A minibinder against a Peronospora matthiolae polyprotein

The surface our binder covers is a patch of helices, strands and loops, mixing hydrophobic side chains with lysines and backbone groups. It belongs to a polyprotein from Peronospora matthiolae, and our sequence may be just one domain.

Here is the target: MLNCEEKDPNMENRPYRSLAGSLLYVATGARPDIAFAVGRLSRHLKKPSEEHWNAAIRVLRYLKSTATHGICYRSKPGGLKLSAFSNTDWGSDKDNRHSTSGVMVMVNDSLVIFKSKLQSSVSLSTAEAECVALSLCIHDIMCTKSLLMKMKVKIDAPVIVYEDNQSGIAIAKIKGCQSRARHIDIRYYFVRDRVKAKMIQLEHIETKFQLADFLTKAISTSKFQSLVAKTSVGDF

And here is the starting binder, 76 residues long: HHHEERLRRRNALVIEVFRLVFLRQQRRKERGADPDDEEEVQRDLAALEARIKELQEKYNYKLPMTRDDVREAMLA

Folding the sequences together gives this model.
Amino acid sequence: MLNCEEKDPNMENRPYRSLAGSLLYVATGARPDIAFAVGRLSRHLKKPSEEHWNAAIRVLRYLKSTATHGICYRSKPGGLKLSAFSNTDWGSDKDNRHSTSGVMVMVNDSLVIFKSKLQSSVSLSTAEAECVALSLCIHDIMCTKSLLMKMKVKIDAPVIVYEDNQSGIAIAKIKGCQSRARHIDIRYYFVRDRVKAKMIQLEHIETKFQLADFLTKAISTSKFQSLVAKTSVGDF
Amino acid sequence: HHHEERLRRRNALVIEVFRLVFLRQQRRKERGADPDDEEEVQRDLAALEARIKELQEKYNYKLPMTRDDVREAMLA
């Protein structure tokens, strides 16, 4: 294993920063299916290895073979309904033990926001990691409602947020029990206040229906294709 | 029929305009764009408005948004 401070001599003629930057631009704009992988590659801009370069090239080859894929916007008559998916993969970054948040915000059946984001601090439990992801999700929902309101579109409350971790859902719904914690995370209070105010409603889903799963971890090709097919990502 | 089709066009337009504005916000944040750099703000705003106008023509529908609404949305 290369030391983080050692330069890999095979990288002198490989413009990793430029390639990773271009991949990140595509991922965040139109390709949620590569968002997790590219997010990981973007963490190695200072000292990339040949292994990182080869992984970036594999993403590029995948993009070439799926060049017609993108977000498909479908609409129906009637009102616009907002929903979301929130997921986390606790402690998955082996270098730093940081968790990854996966967030999807949907307007009707169309994906409008997706994020794969390494959490900035280490979470001490799965429930804490889920709460960080939920807080990001709720923030994106509030921003979405604000933007839609500027377009003169009203979104009714509560907005449904799908979550597959029962312990995270239970903590968000419990009144008063957090008074025992000496270092209560303000993210717990933020989530609970929004649930209590009925701005959002947490709904449990089975993990196989958690659409945000491919934003938080590498998964098998078949599972990945199954989840992507359930989103608005596909052929034009 | 006409009412349903008009609502479909409005909804499709809203969704696409949302994506345009959100992506512009996200790109500005990623590059550390200064909201006080008025020249850059006006360039971004002009590009965004041009794309919104194209979408409004595509869907034959006009959103009730002012230039200030678009600017505030982009900079939020």
């Amino acid at each position: 294993m290369l030391n983080c401070e050692e330069k890999d001599p095979n990288m002198e003629n490989r413009p990793y920063r430029s390639l990773a930057g271009s991949l990140l631009y595509v991922a965040t704009g139109a390709r949620p299916d590569i968002a997790f992988a590219v997010g990981r590659l973007s963490r190695h801009l200072k000292k990339p290895s040949e292994e990182h370069w080869n992984a970036a090239i594999r993403v590029l080859r995948y993009l070439k073979s799926t060049a017609t894929h993108g977000i498909c916007y479908r609409s129906k008559p009637g009102g616009l309904k907002l929903s979301a998916f929130s997921n986390t993969d606790w402690g998955s970054d082996k270098d730093n033990r940081h968790s990854t948040s996966g967030v999807m915000v949907m307007v009707n059946d169309s994906l409008v926001i997706f994020k794969s984001k390494l959490q900035s601090s280490v979470s001490l439990s799965t429930a804490e990691a889920e709460c960080v992801a939920l807080s990001l999700c709720i923030h994106d929902i509030m921003c979405t409602k604000s933007l839609l309101m500027k377009m003169k579109v009203k979104i009714d409350a509560p907005v449904i947020v799908y979550e597959d971790n029962q312990s995270g859902i239970a903590i968000a719904k419990i009144k008063g029990c957090q008074s025992r914690a000496r270092h209560i995370d303000i993210r717990y209070y933020f989530v609970r206040d929004r649930v209590k105010a009925k701005m959002i409603q947490l709904e449990h889903i089975e993990t196989k229906f958690q659409l945000a799963d491919f934003l938080t971890k590498a998964i098998s090709t078949s599972k990945f294709q199954s989840l992507v097919a359930k989103t608005s990502v596909g052929d034009f | 029929h006409h009412h349903e089709e008009r609502l479909r066009r409005r909804n499709a337009l809203v969704i696409e305009v949302f994506r345009l504005v959100f992506l512009r916000q996200q790109r500005r944040k990623e590059r550390g764009a200064d909201p006080d750099d008025e020249e850059e703000v006006q360039r971004d705003l002009a590009a965004l408005e041009a794309r919104i106008k194209e979408l409004q023509e595509k869907y034959n529908y006009k959103l009730p948004m002012t230039r200030d609404d678009v600017r505030e949305a982009m900079l939020a």

The binder lays its first helix across the patch, with a loop and its third helix alongside. Every structure, and every rise, fall or tie in binding, is a computational estimate rather than a measurement. Each mutant is built on the best design so far, which I call the working design, and compared with it.

With E16D/Q26E introduced, predicted affinity holds steady. Both positions are in the first helix. The shorter Asp16 only grazes the target's Tyr73, where glutamate rested, while Glu26 forms a salt bridge with the target's Lys115. A small loss may offset a small gain, and we keep neither substitution.

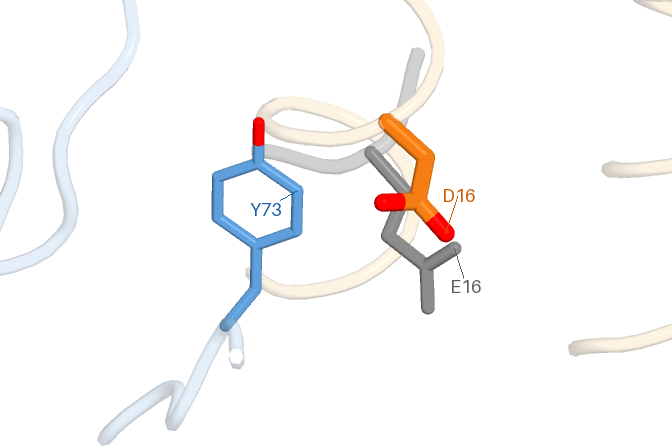
E16D beside the target's Tyr73, with the old side chain gray, the new one orange and target residues blue. These views use one predicted model apiece and draw its polar contacts as dashes; the text goes by what most predictions agree on, which may be fewer bonds.

Swapped into the working design, F18Y/M65W impairs predicted binding. In the first helix, Phe18 sits among the target's Val112, Ile113, Thr144, Leu147 and Leu148. Tyrosine adds a hydrogen bond to Thr144 but loses Leu148. In the loop, Trp65 keeps methionine's contact with the target's Met151 and reaches Leu147 and the Lys150 backbone. Perhaps the hydroxyl fits this hydrophobic pocket poorly, though the tryptophan could equally be responsible.

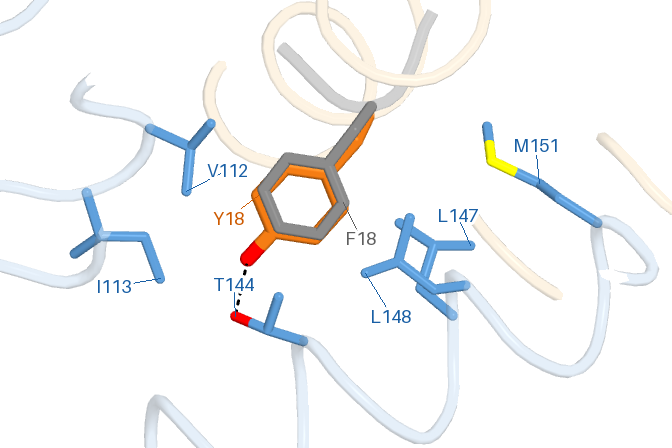
F18Y among the target's Val112, Ile113, Thr144, Leu147, Leu148 and Met151.

Carrying L7F/A73I, the modelled complex appears less stable than the working design's. Phe7, early in the first helix, meets the target's Pro77 just as leucine did. In the third helix, Ile73 presses against the target's Leu147 and Lys150, which alanine only brushed. These contacts do not explain the decline.

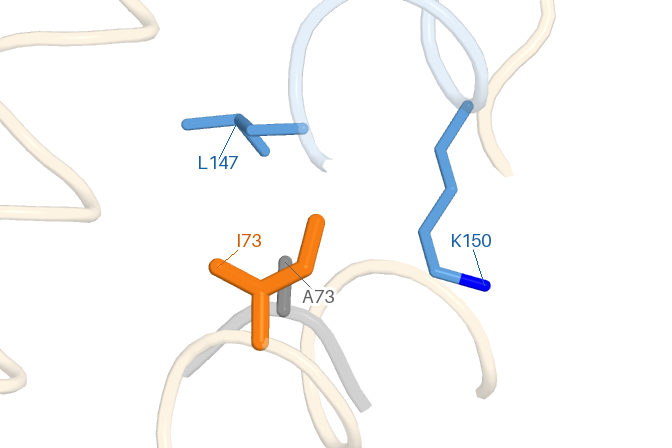
A73I with the target's Leu147 and Lys150.

With L7E/R19Q, computed affinity stays about level. Glu7 keeps the target's Pro77 and adds a hydrogen bond to the Gly78 backbone. Midway along the same helix, Arg19 was hydrogen bonded to the target's Tyr73 and the backbone of Gly29 and Val112; glutamine merely leans on Tyr73. Either those bonds are worth less than they look or Glu7 compensates. The working design stays as it is.

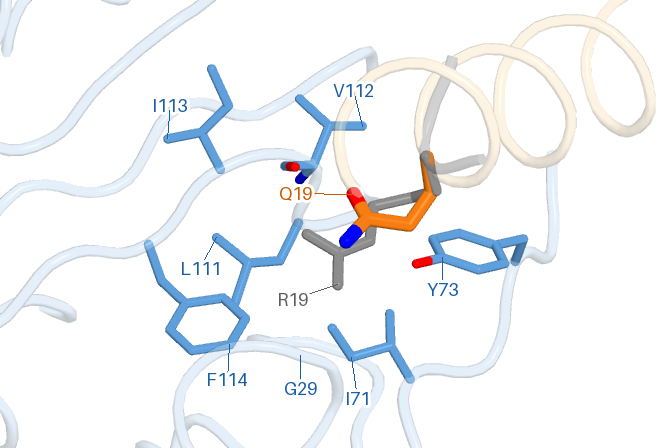
R19Q near the target's Gly29, Tyr73 and Val112.

Substituting E16W/R19M sharply weakens predicted binding. The original side chains both touched the target's Tyr73, but this mutant has no reliable placement, so I have no new contacts to describe. Adding bulk while removing arginine's hydrogen bonds may be too much for one spot.

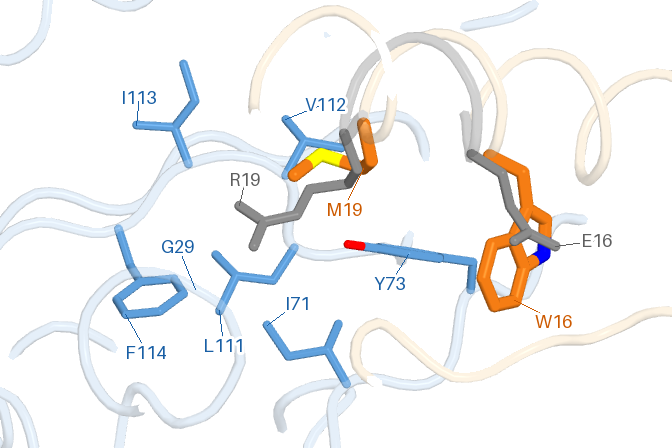
R19M and E16W with the target's Gly29, Tyr73, Val112 and neighbors.

Carrying E4H/R8A, the complex is predicted to be about as stable as before. Near the start of the first helix, His4 takes over glutamate's contact with the target's Pro77. Ala8 only skims the target's Ser75, Lys76 and Pro77, losing the contacts and backbone hydrogen bond seen with arginine. This edge seems tolerant, but we carry nothing forward.

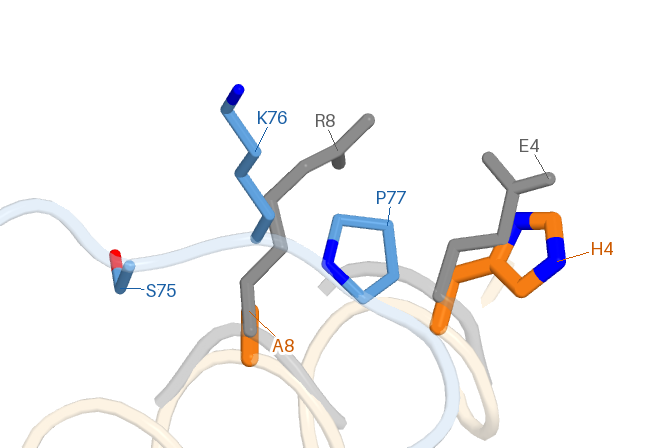
R8A and E4H beside the target's Ser75, Lys76 and Pro77.

With E72Q/A73W in the third helix, predicted affinity falls. Neutral Gln72 gives up glutamate's salt bridge to the target's Lys150, while Trp73 spreads over Cys143, Leu147 and Lys150. The lost charge could matter, but this is also another setback involving a larger residue at binder position 73, so crowding is plausible.

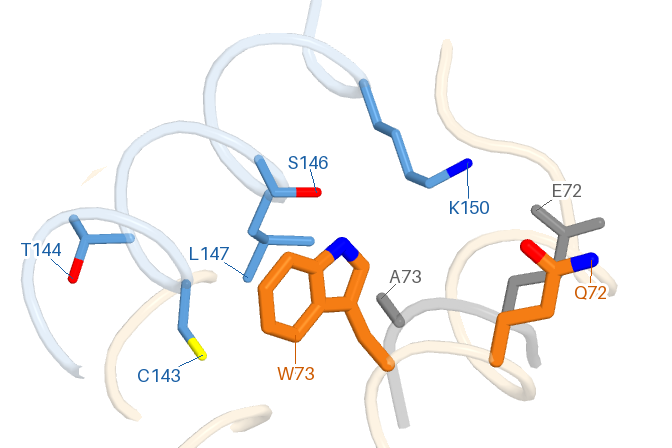
A73W and E72Q with the target's Cys143, Leu147, Lys150 and neighbors.

Swapped in together, L7E/A12L boosts predicted binding. Glu7 again adds its hydrogen bond to the target's Gly78 backbone. Further along the helix, Ala12 hardly reached the target's Ser75, whereas leucine lies across Tyr73, Arg74 and Ser75. Covering that loop is a likely benefit, though neither substitution is tested alone. Both enter the working design.

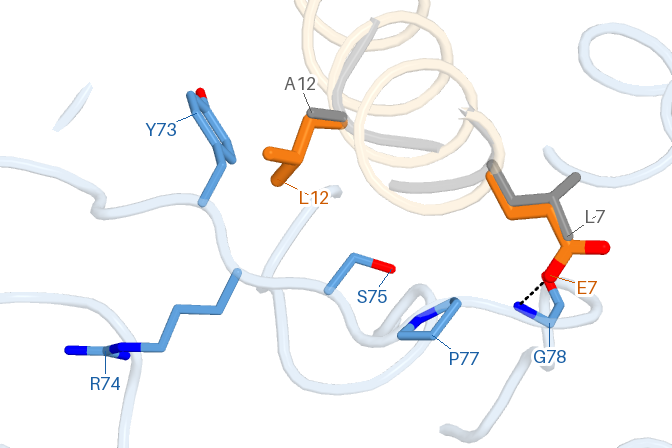
L7E and A12L along the target's Tyr73, Arg74, Ser75, Pro77 and Gly78.

Carrying F18L/R24K, the modelled complex appears far more stable. Position 24, in the first helix, makes no lasting target contact as either arginine or lysine. Leu18 stays in the hydrophobic pocket, trading the target's Ile113 for Met151, and the binder's Phe22, one turn along, now reaches Cys143 and Thr144. I infer that the smaller leucine lets its neighbor settle in, although Lys24 could contribute indirectly. This becomes the working design.

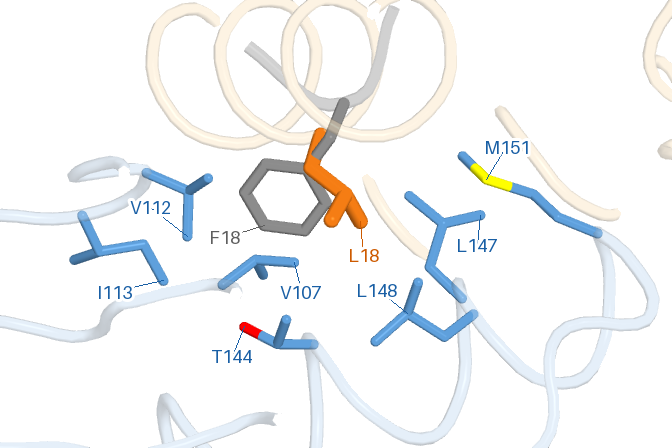
F18L among the target's Val112, Ile113, Thr144, Leu147, Leu148 and Met151.

With E16I/A76G, predicted affinity is essentially unchanged. Ile16 rests against the target's Tyr73 as glutamate did, suggesting that this contact needs no charge. At the binder's tail, alanine lightly touched the target's His139 and Cys143, and glycine brushes just His139. We keep neither.

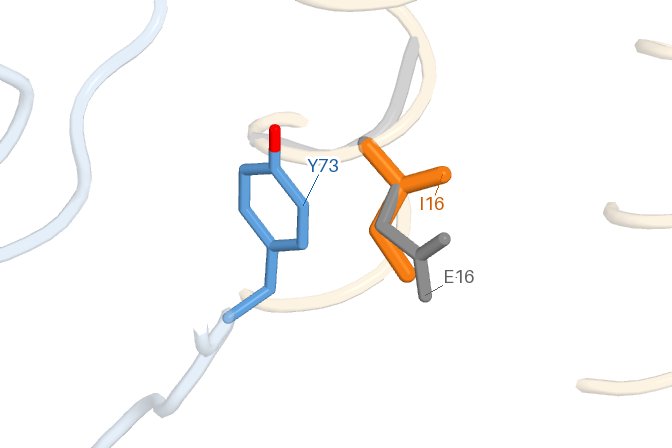
E16I beside the target's Tyr73.

Placed in the working design, L12I/V21L lowers predicted binding. Ile12 holds the target's Tyr73 and Arg74 but loses Ser75, while Leu21, further down the helix, meets Leu147 just as valine did. Isoleucine branches closer to the backbone and may cover the loop less well. However, the binder's Gln26 and Glu30 also lose contacts, so the cause is uncertain.

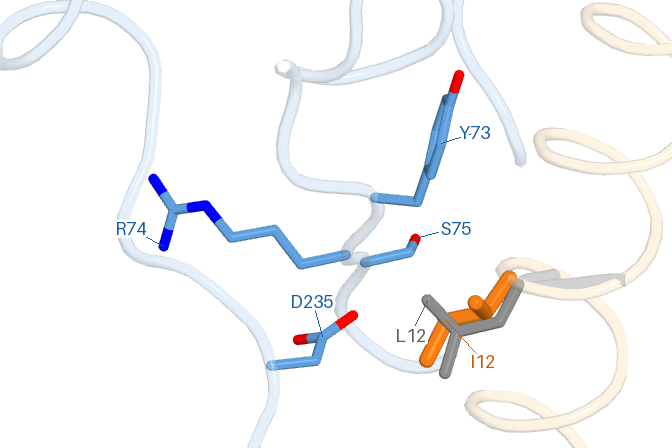
L12I with the target's Tyr73, Arg74, Ser75 and Asp235.

Carrying L18T/F22H, the complex appears about equally stable in the prediction. Of leucine's pocket contacts, the smaller Thr18 retains only the target's Val112 and Leu147. His22 stays against Ile113, Cys143 and Thr144, losing Leu147 but hydrogen bonding to Thr144. That bond may offset the lost packing, so the pocket seems to accept some polarity. The working design stands.

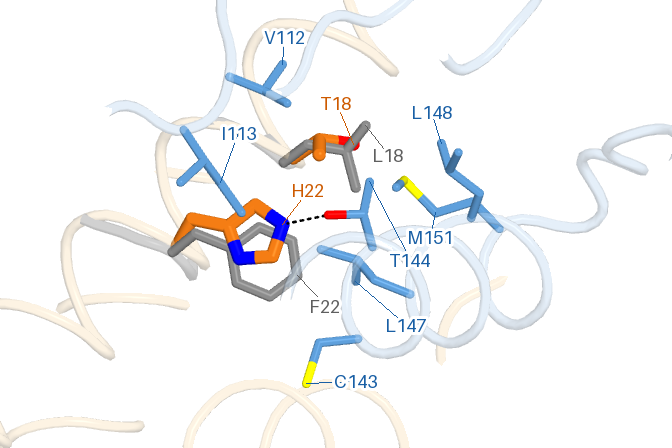
F22H and L18T with the target's Val112, Ile113, Cys143, Thr144, Leu147 and neighbors.

With L18F/L63M, computed affinity drops. In the loop, Met63 touches the target's Met151 as leucine did. The restored Phe18 keeps leucine's partners and adds Ile113, but the binder's Phe22 loses the target's Cys143 and Thr144. This mirrors the earlier exchange and supports the idea that a ring at 18 hinders its neighbor, though Met63 may share responsibility.

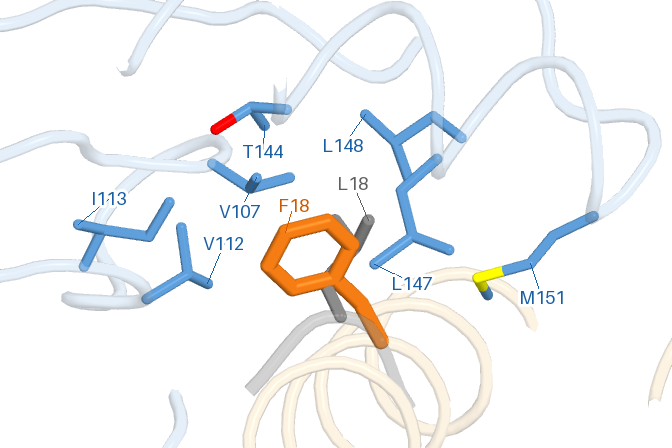
L18F among the target's Val112, Ile113, Thr144, Leu147, Leu148 and Met151.

Swapping in I15M/E72D makes little difference to predicted binding. In the first helix, flexible Met15 keeps isoleucine's contacts with the target's Tyr73, Val107 and Ser110 and adds Ser75. Glu72 by now only grazes the target's Lys150, so the shorter aspartate, which makes no lasting contact, probably has little to lose. Neither is retained.

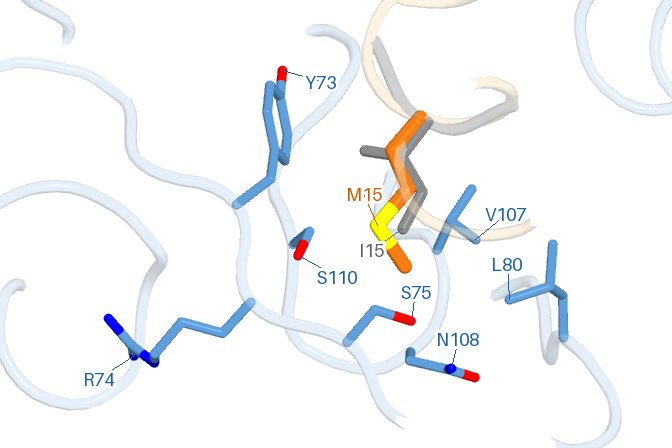
I15M with the target's Tyr73, Ser75, Val107, Ser110 and neighbors.

Carrying I15W/R27Y, the modelled complex appears far less stable. Trp15 leaves the target's Val107 and Ser110 for Ile71, Cys72 and the Leu111 backbone, while keeping Tyr73. Late in the same helix, Tyr27 still touches the target's Tyr25 but lacks arginine's hydrogen bonds to it. The whole binder shifts, and its Leu12 loses Arg74 and Ser75. Tryptophan may be too large here, though the lost bonds could also matter.

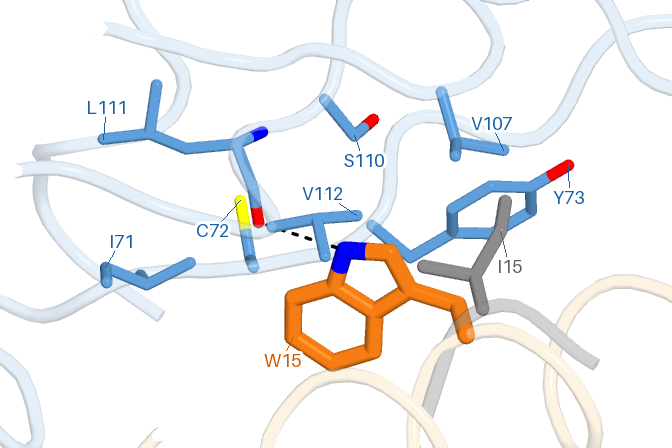
I15W with the target's Ile71, Cys72, Tyr73, Val107, Ser110, Leu111 and Val112.

The best design overall therefore carries L7E/A12L/F18L/R24K. It is predicted to bind far better than the start, with a confidently modelled interface.

Here is its sequence: HHHEERERRRNLLVIEVLRLVFLKQQRRKERGADPDDEEEVQRDLAALEARIKELQEKYNYKLPMTRDDVREAMLA

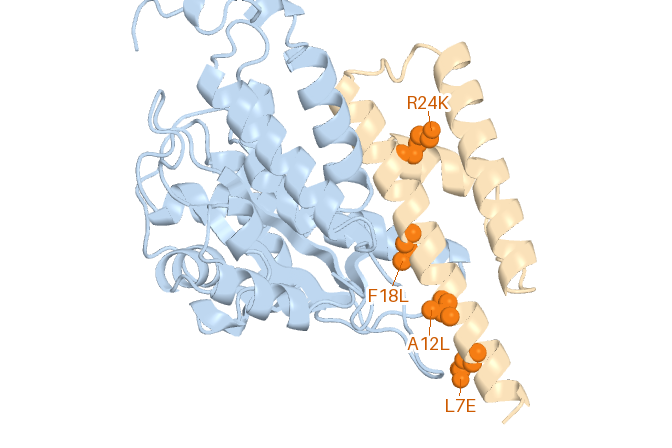
The final complex, with the target pale blue, the binder pale orange and side chains that differ from the start as orange spheres.

So what does this target want? Since substitutions come in pairs, these are inferences, but the predictions favor a helix with a hydrophobic face of modest bulk. Binder positions 18 and 22 cover the pocket around the target's Ile113, Thr144 and Leu147. Leucine with phenylalanine suits it, and threonine with histidine does about as well. Leucine at 12 covers the target's Tyr73 to Ser75, and isoleucine or methionine at 15 reaches Val107 and Ser110.

Around that core, the binder's Glu7, Asn11, Arg19 and Arg27 hydrogen bond to the target's backbone, though Arg19 may be replaceable. Its Val14, Val17 and loop residues 63 to 65 surround the target's Met151, and its Asp69 pairs with Lys150. Binder positions 4, 8 and 16 accept some variety.

The predictions argue against aromatic rings at 18, larger residues at 73, and tryptophan at 15, 16 or 65, each seen in mutants that fare worse. They favor side chains that fit together with their neighbors over those that simply reach more of the target.